An isoleucine on a helix of the target, a putative pterin-4-alpha-carbinolamine dehydratase from Comamonadaceae, lay at the center of a largely hydrophobic site covered by a 120-residue nanobody. All structures and binding outcomes described here were predicted by computation, and none was measured in the laboratory.

Target sequence: MSTPEVRALKPTEVIMALAQVPGWGLSGDGEQVAIEKSFDFEQHSHALLFVNSVGWLSEKLNHHPELVLTYKRCVVRWNTHDVRGLSRLDFEAATQTDALLPA

Starting nanobody sequence: ELQLVESGGGLVQAGGSLTVSCAASGRIDIIDVLGWSRQAPGKERELVAGIFRSGTTLYADTVKGRFTISRDNAKNTLYLQMNSLKPEDTAMYYCAAWLFGRGGPLLTYWGQGTQVTVSG

A model of the two together, with the target as the first chain:
Amino acid sequence: MSTPEVRALKPTEVIMALAQVPGWGLSGDGEQVAIEKSFDFEQHSHALLFVNSVGWLSEKLNHHPELVLTYKRCVVRWNTHDVRGLSRLDFEAATQTDALLPA
Amino acid sequence: ELQLVESGGGLVQAGGSLTVSCAASGRIDIIDVLGWSRQAPGKERELVAGIFRSGTTLYADTVKGRFTISRDNAKNTLYLQMNSLKPEDTAMYYCAAWLFGRGGPLLTYWGQGTQVTVSG
């Protein structure tokens, strides 16, 4: 029986998970470590719509990112404060964040 | 092909310190993750420290606060400073590099290892 639990990932697990989410990388240090990706858009309005979409995704997941919108760019950062680091939830969120954009 | 060669292993007394080094045959500033793994007899290889291209570091809980990973991109060299060593830190220590390929498989490179033995 598989019972996934929210826990801090070991360094090896982080590396393996990062390989599955292209374009996401680590930033921050210590308890502030997160996975992040920068998304660039043709227009400010597209970036704003994307930020709104990530906001709705985060409510669905009950897991909330740091979002930084700078004109035509949005930086999305996921981490799991309860484990003071990274969990499987962060990588699942990254996958679903990518899925908000067309192929 | 990237080659990694470790050095600096040896015998050290519990409570002591040791630095191991890893010389790379190519540029390390373009590698996505550089790290140190260790393997004790009868155990699986464990990644104890990693340093990402951004400079972000990660540590296994068993070494956090005692080990420090660092790199010198100009010398293509990775370091692991190990302080407050315990007998359970005894292992073969391997330098490792990971490259995240675009749409391709994860590329992994390993060194041959350097033995660290902690007595007492």

Numbering ran sequentially along each chain, without an antibody scheme. That isoleucine, Ile15, was contacted by nanobody residues Val33, Leu47, Trp98 and Phe100. CDR3 reached along the helix to target Met16 and Ala19, while CDR2 extended to target Leu26 on a neighboring strand.

## Variant 1: L106P

Leu106 in CDR3 rested against target Met16 and Ala19. Predicted binding was examined for L106P, and the result was a gain over the starting design. Proline kept both contacts, and the backbone of nanobody Gly104 gained a hydrogen bond to target Gln20. The ring may have restrained the loop in a shape suited to the helix. The edit was carried forward.

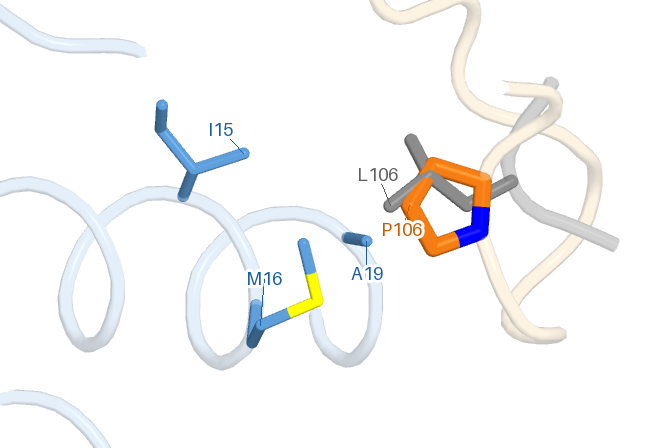
L106P is shown with target Ile15, Met16 and Ala19, with the old side chain gray, the new one orange and target residues blue. These views use one predicted model apiece and draw its polar contacts as dashes; a bond that most other predictions lack is treated as absent in the text.

## Variant 2: S54G

Ser54 in CDR2 formed a hydrogen bond to the backbone of target Leu26. With S54G, predicted binding improved. Glycine made no persistent target contact, but nanobody Phe52 gained contact with target Ile15, and nanobody Thr56 formed a hydrogen bond to the backbone of target Gly28. Glycine's backbone freedom probably let its neighbors settle more favorably. L106P+S54G became the running best.

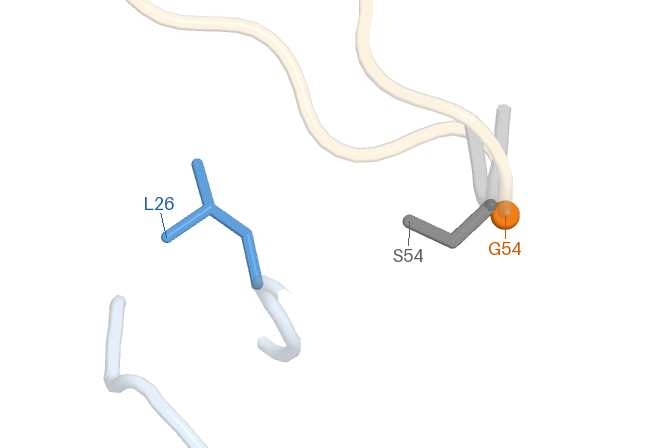
S54G is shown beside target Leu26.

## Variant 3: F100M

Phe100 in CDR3 covered target Ile15, Leu18 and Ala19. F100M was computed against the running best, and the outcome was negative for binding. Methionine retained Ile15 and Leu18 but lost Ala19, and a backbone hydrogen bond from nanobody Gly103 to target Gln20 disappeared. A flexible chain probably covered the helix less fully than a flat ring.

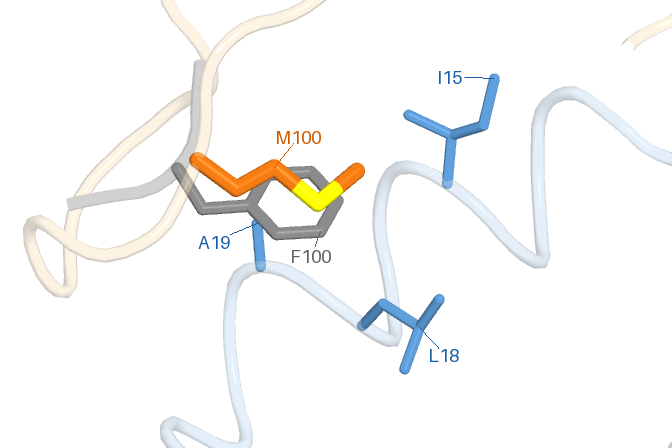
F100M is shown with target Ile15, Leu18 and Ala19.

## Variant 4: F52L

Phe52 in CDR2 bridged helix and strand, touching target Val14, Ile15, Leu18 and Leu26. For F52L, the predicted result was a large loss of binding relative to the running best. The complex could not be modelled reliably. Leucine, though hydrophobic, may have been too small to fill the space.

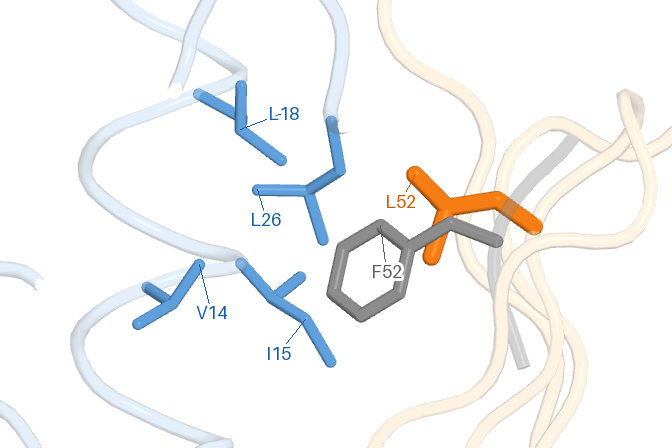
F52L is shown with target Val14, Ile15, Leu18 and Leu26.

## Variant 5: T56I

Thr56 in CDR2 lay against target Leu26 and hydrogen-bonded to the backbone of Gly28. With T56I, modelled binding suffered. Isoleucine touched target Leu26, Ser27 and Gly28 but made no hydrogen bond. The wider contact apparently did not compensate for removing a hydroxyl beside the target's polar backbone.

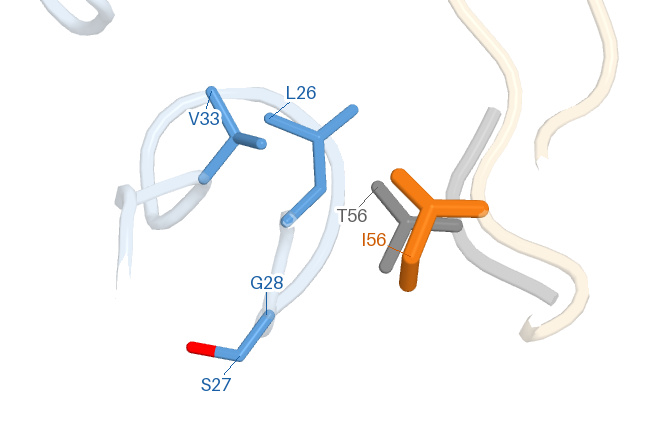
T56I is shown with target Leu26, Ser27, Gly28 and Val33.

## Variant 6: P105L

Pro105 in CDR3 only grazed target Gln20. Computed against the running best, P105L was essentially flat for binding and was not retained. Leucine brushed target Met16 and Gln20, and nanobody Gly103 lost its hydrogen bond to Gln20. This suggested that the side chain was peripheral and the bond dispensable here.

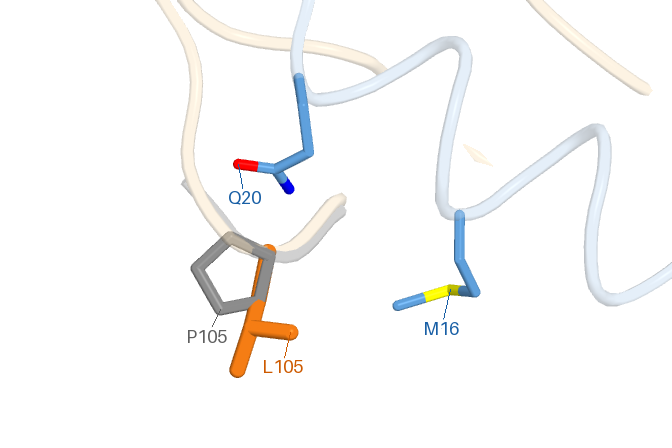
P105L is shown near target Met16 and Gln20.

## Variant 7: Y59F

Tyr59 in CDR2 made marginal contact with target Pro11. Predicted binding for Y59F was roughly at parity with the running best, which stayed unchanged. Phenylalanine touched Pro11 just as lightly, so the tyrosine hydroxyl appeared to contribute little.

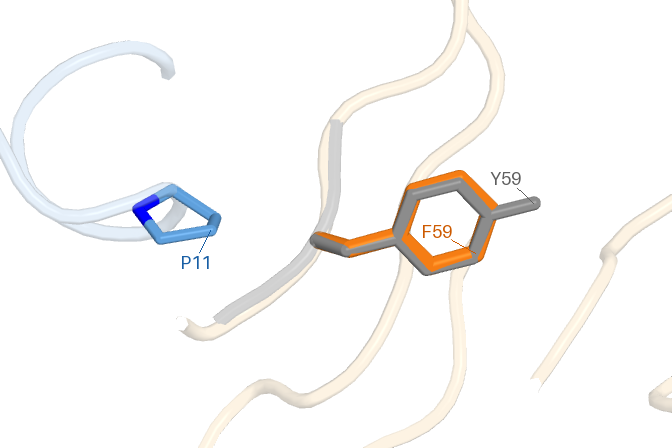
Y59F is shown near target Pro11.

## Variant 8: L58I

Leu58 in CDR2 nestled among target Pro11, Val14, Leu26 and Val33. With L58I, predicted binding suffered greatly. Isoleucine kept only Pro11, and the hydrogen bond from nanobody Thr56 moved from the backbone of target Gly28 to that of Leu26. Branching closer to the main chain probably spoiled the fit and shifted the loop, although side-chain size was unchanged.

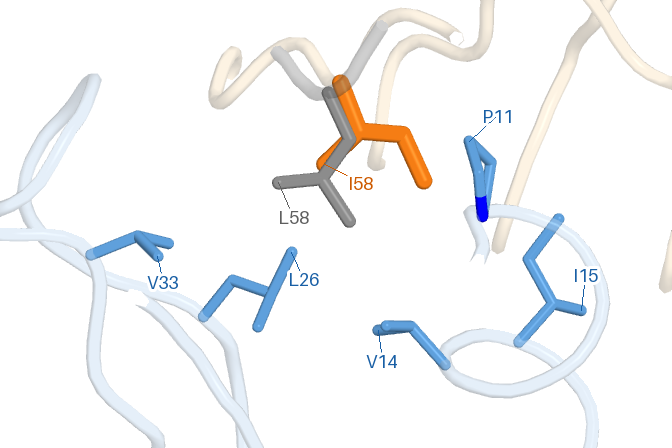
L58I is shown with target Pro11, Val14, Ile15, Leu26 and Val33.

## Variant 9: F52M

F52M replaced the CDR2 ring that contacted target Val14, Ile15, Leu18 and Leu26. The computed outcome was strongly negative for binding. Methionine held only Leu26, while nanobody Thr56 met target Ser27 and switched its hydrogen bond from target Gly28 to the Leu26 backbone. Together with F52L, this suggested that bridging helix and strand required the breadth of an aromatic ring.

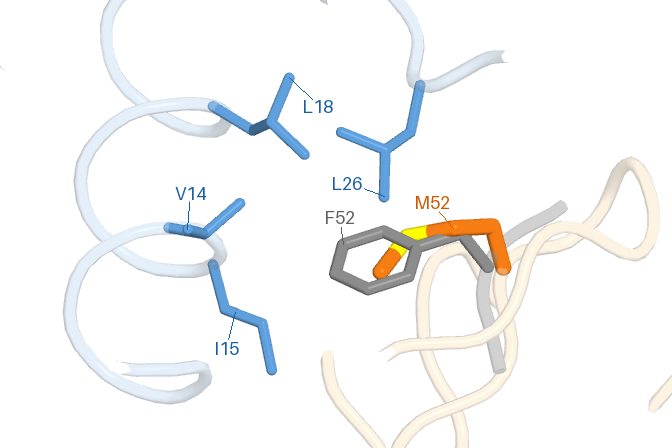
F52M is shown with target Val14, Ile15, Leu18 and Leu26.

## Variant 10: F100I

F100I put a branched side chain where the CDR3 phenylalanine met target Ile15, Leu18 and Ala19. The result was a loss of predicted binding relative to the running best. Isoleucine kept Leu18 and Ala19 but missed Ile15, and nanobody Gly103 no longer bonded to target Gln20. Like methionine, it seemed unable to span the whole patch.

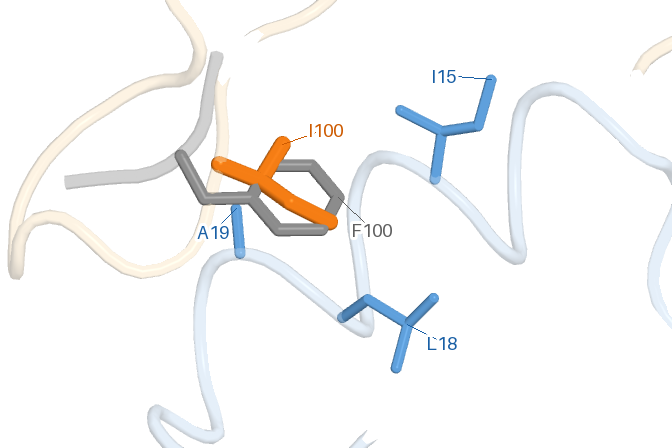
F100I is shown with target Ile15, Leu18 and Ala19.

## Variant 11: P106F

Pro106 in CDR3 sat against target Met16 and Ala19. With P106F, modelled binding suffered severely, and no dependable bound arrangement emerged. Since both leucine and proline had been accommodated, phenylalanine may have been too bulky, besides lacking proline's restraint on the loop.

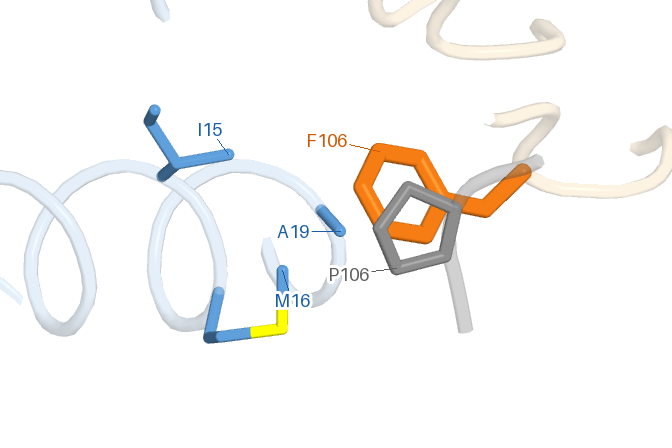
P106F is shown with target Ile15, Met16 and Ala19.

## Variant 12: V33Q

The nanobody's own Val33, in CDR1, contacted target Ile15. V33Q was computed against the running best and proved strongly negative for binding. The nanobody could not be placed on the target with confidence. A longer, polar side chain was probably ill suited to close packing against isoleucine.

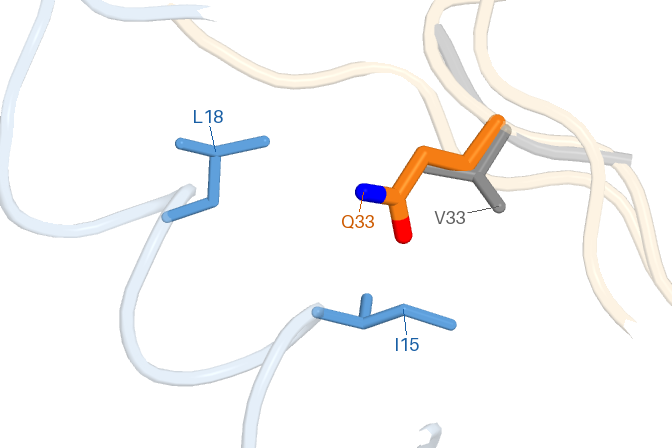
V33Q is shown laid onto the earlier design's pose, with target Ile15 and Leu18.

## Variant 13: W98F

Trp98 in CDR3 also leaned on target Ile15. Predicted binding was examined for W98F, and the result was a loss. Phenylalanine still touched Ile15, so the contacts alone did not explain the difference. The larger tryptophan ring may have buried more surface or better supported the loop.

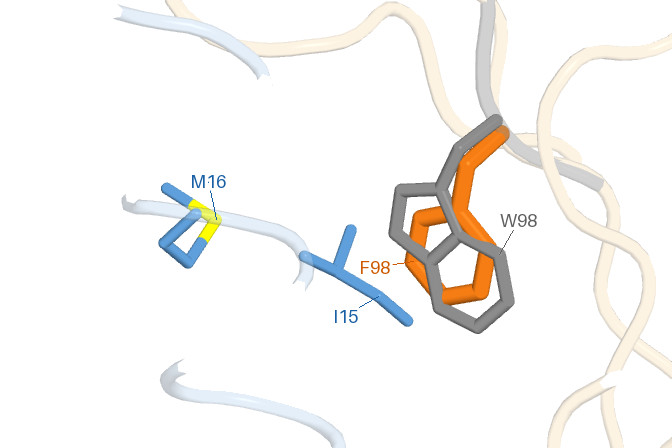
W98F is shown with target Ile15 and Met16.

## Variant 14: G101R

Gly101 in CDR3 had no lasting contact with the target. With G101R, predicted binding suffered. Arginine found no stable partner on the target either, and the bond between nanobody Gly103 and target Gln20 was lost. P105L had shed that bond without evident cost, so a broader change in loop shape on replacing glycine was a plausible cause.

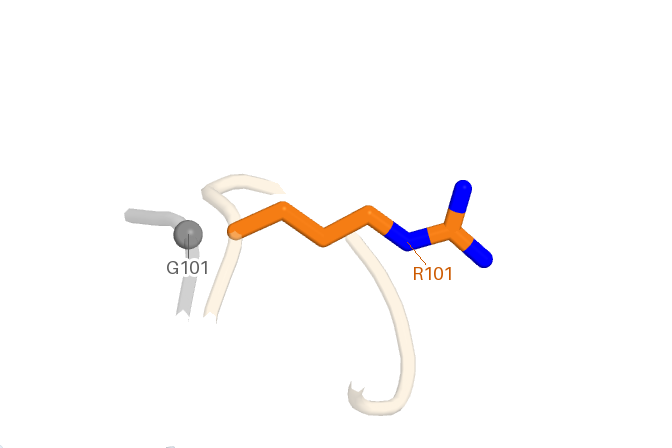
G101R is shown with no target residue close enough to be drawn.

## Variant 15: F100N

F100N introduced a small amide where the CDR3 ring covered target Ile15, Leu18 and Ala19. The computed outcome was strongly negative for binding, with no trustworthy model of the complex. Methionine and isoleucine had cost less, suggesting that this position needed hydrophobicity and benefited further from an aromatic shape.

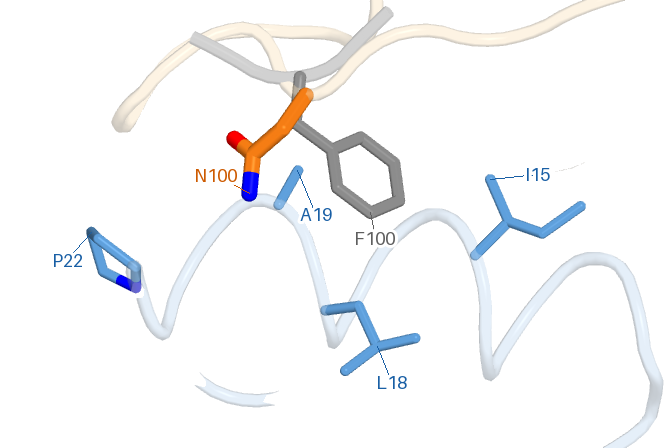
F100N is shown with target Ile15, Leu18, Ala19 and Pro22.

## Variant 16: V33L

V33L lengthened the CDR1 side chain touching target Ile15 while keeping it nonpolar. The predicted result was a large loss of binding relative to the running best, and the bound orientation was uncertain. As glutamine had also fared badly, limited room seemed a better explanation than polarity alone.

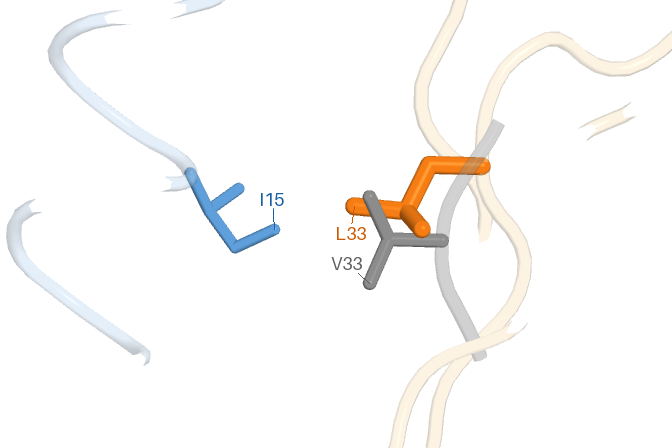
V33L is shown beside target Ile15.

## Variant 17: T56M

T56M removed the CDR2 threonine that touched target Leu26 and bonded to the Gly28 backbone. Modelled binding suffered greatly, and no reliable contacts could be assigned. Methionine lacked the hydroxyl, as isoleucine had, but also gave up threonine's compact, branched shape, which may explain its larger penalty.

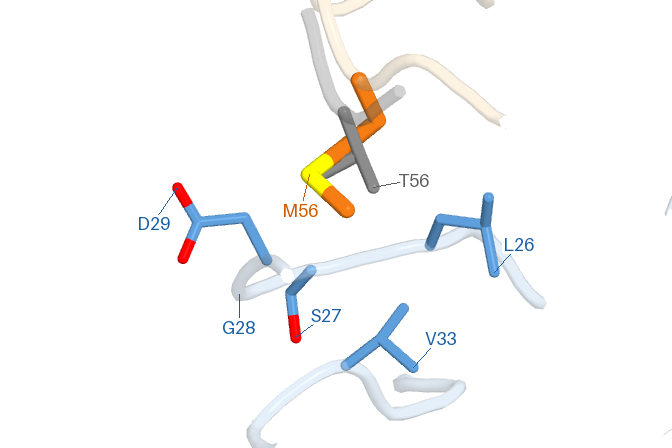
T56M is shown with target Leu26, Ser27, Gly28, Asp29 and Val33.

## Variant 18: Y59R

Y59R placed a positive charge where the CDR2 tyrosine skimmed target Pro11. Computed against the running best, the outcome was about flat for binding, and the edit was not kept. Arginine likewise only brushed Pro11, consistent with a tolerant position at the rim of the interface.

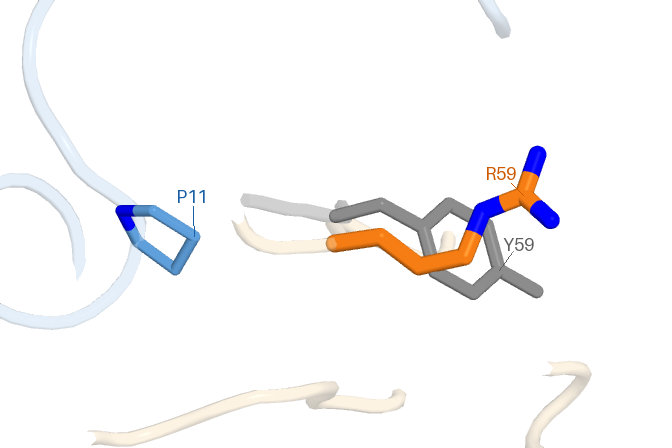
Y59R is shown near target Pro11.

## The final design and the preferences of the site

The best design overall was L106P+S54G. Its predicted binding was far better than that of the starting nanobody, and its interface was modelled with confidence.

Final nanobody sequence: ELQLVESGGGLVQAGGSLTVSCAASGRIDIIDVLGWSRQAPGKERELVAGIFRGGTTLYADTVKGRFTISRDNAKNTLYLQMNSLKPEDTAMYYCAAWLFGRGGPPLTYWGQGTQVTVSG

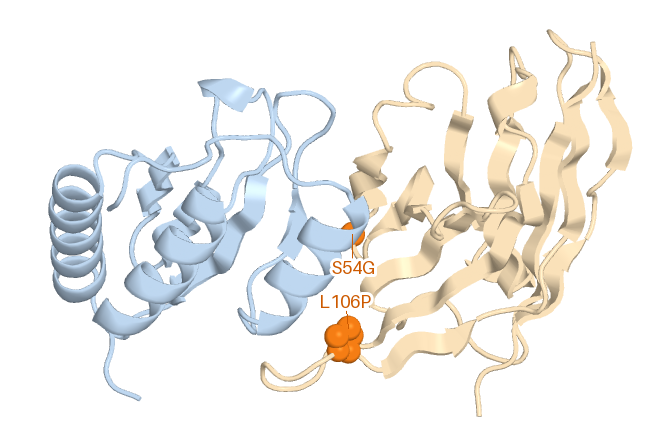
The whole final complex is shown with the target pale blue, the nanobody pale orange and the side chains that differ from the start as orange spheres.

The predictions favored a closely fitted hydrophobic surface around target Ile15. On the nanobody, this meant phenylalanine at 52 to bridge helix and strand, phenylalanine at 100 to cover the helix, a large tryptophan at 98 and a small valine at 33. Leucine at 58 suited the patch around target Val14 and Leu26. Framework Leu47 contacted target Pro11, Thr12 and Ile15, but was never varied.

Around that core, the predictions favored a short hydroxyl-bearing side chain, nanobody Thr56, beside the backbone of target Gly28. They also favored nanobody Gly54, Gly101 and Pro106, probably for the loop shapes these allowed, while positions 59 and 105 tolerated the edits tried. The changes to avoid, as modelled, were added bulk at nanobody positions 33 and 106, loss or shrinkage of the core aromatic rings, altered branching at 58, nonpolar replacements at 56, arginine at 101 and a polar side chain at 100.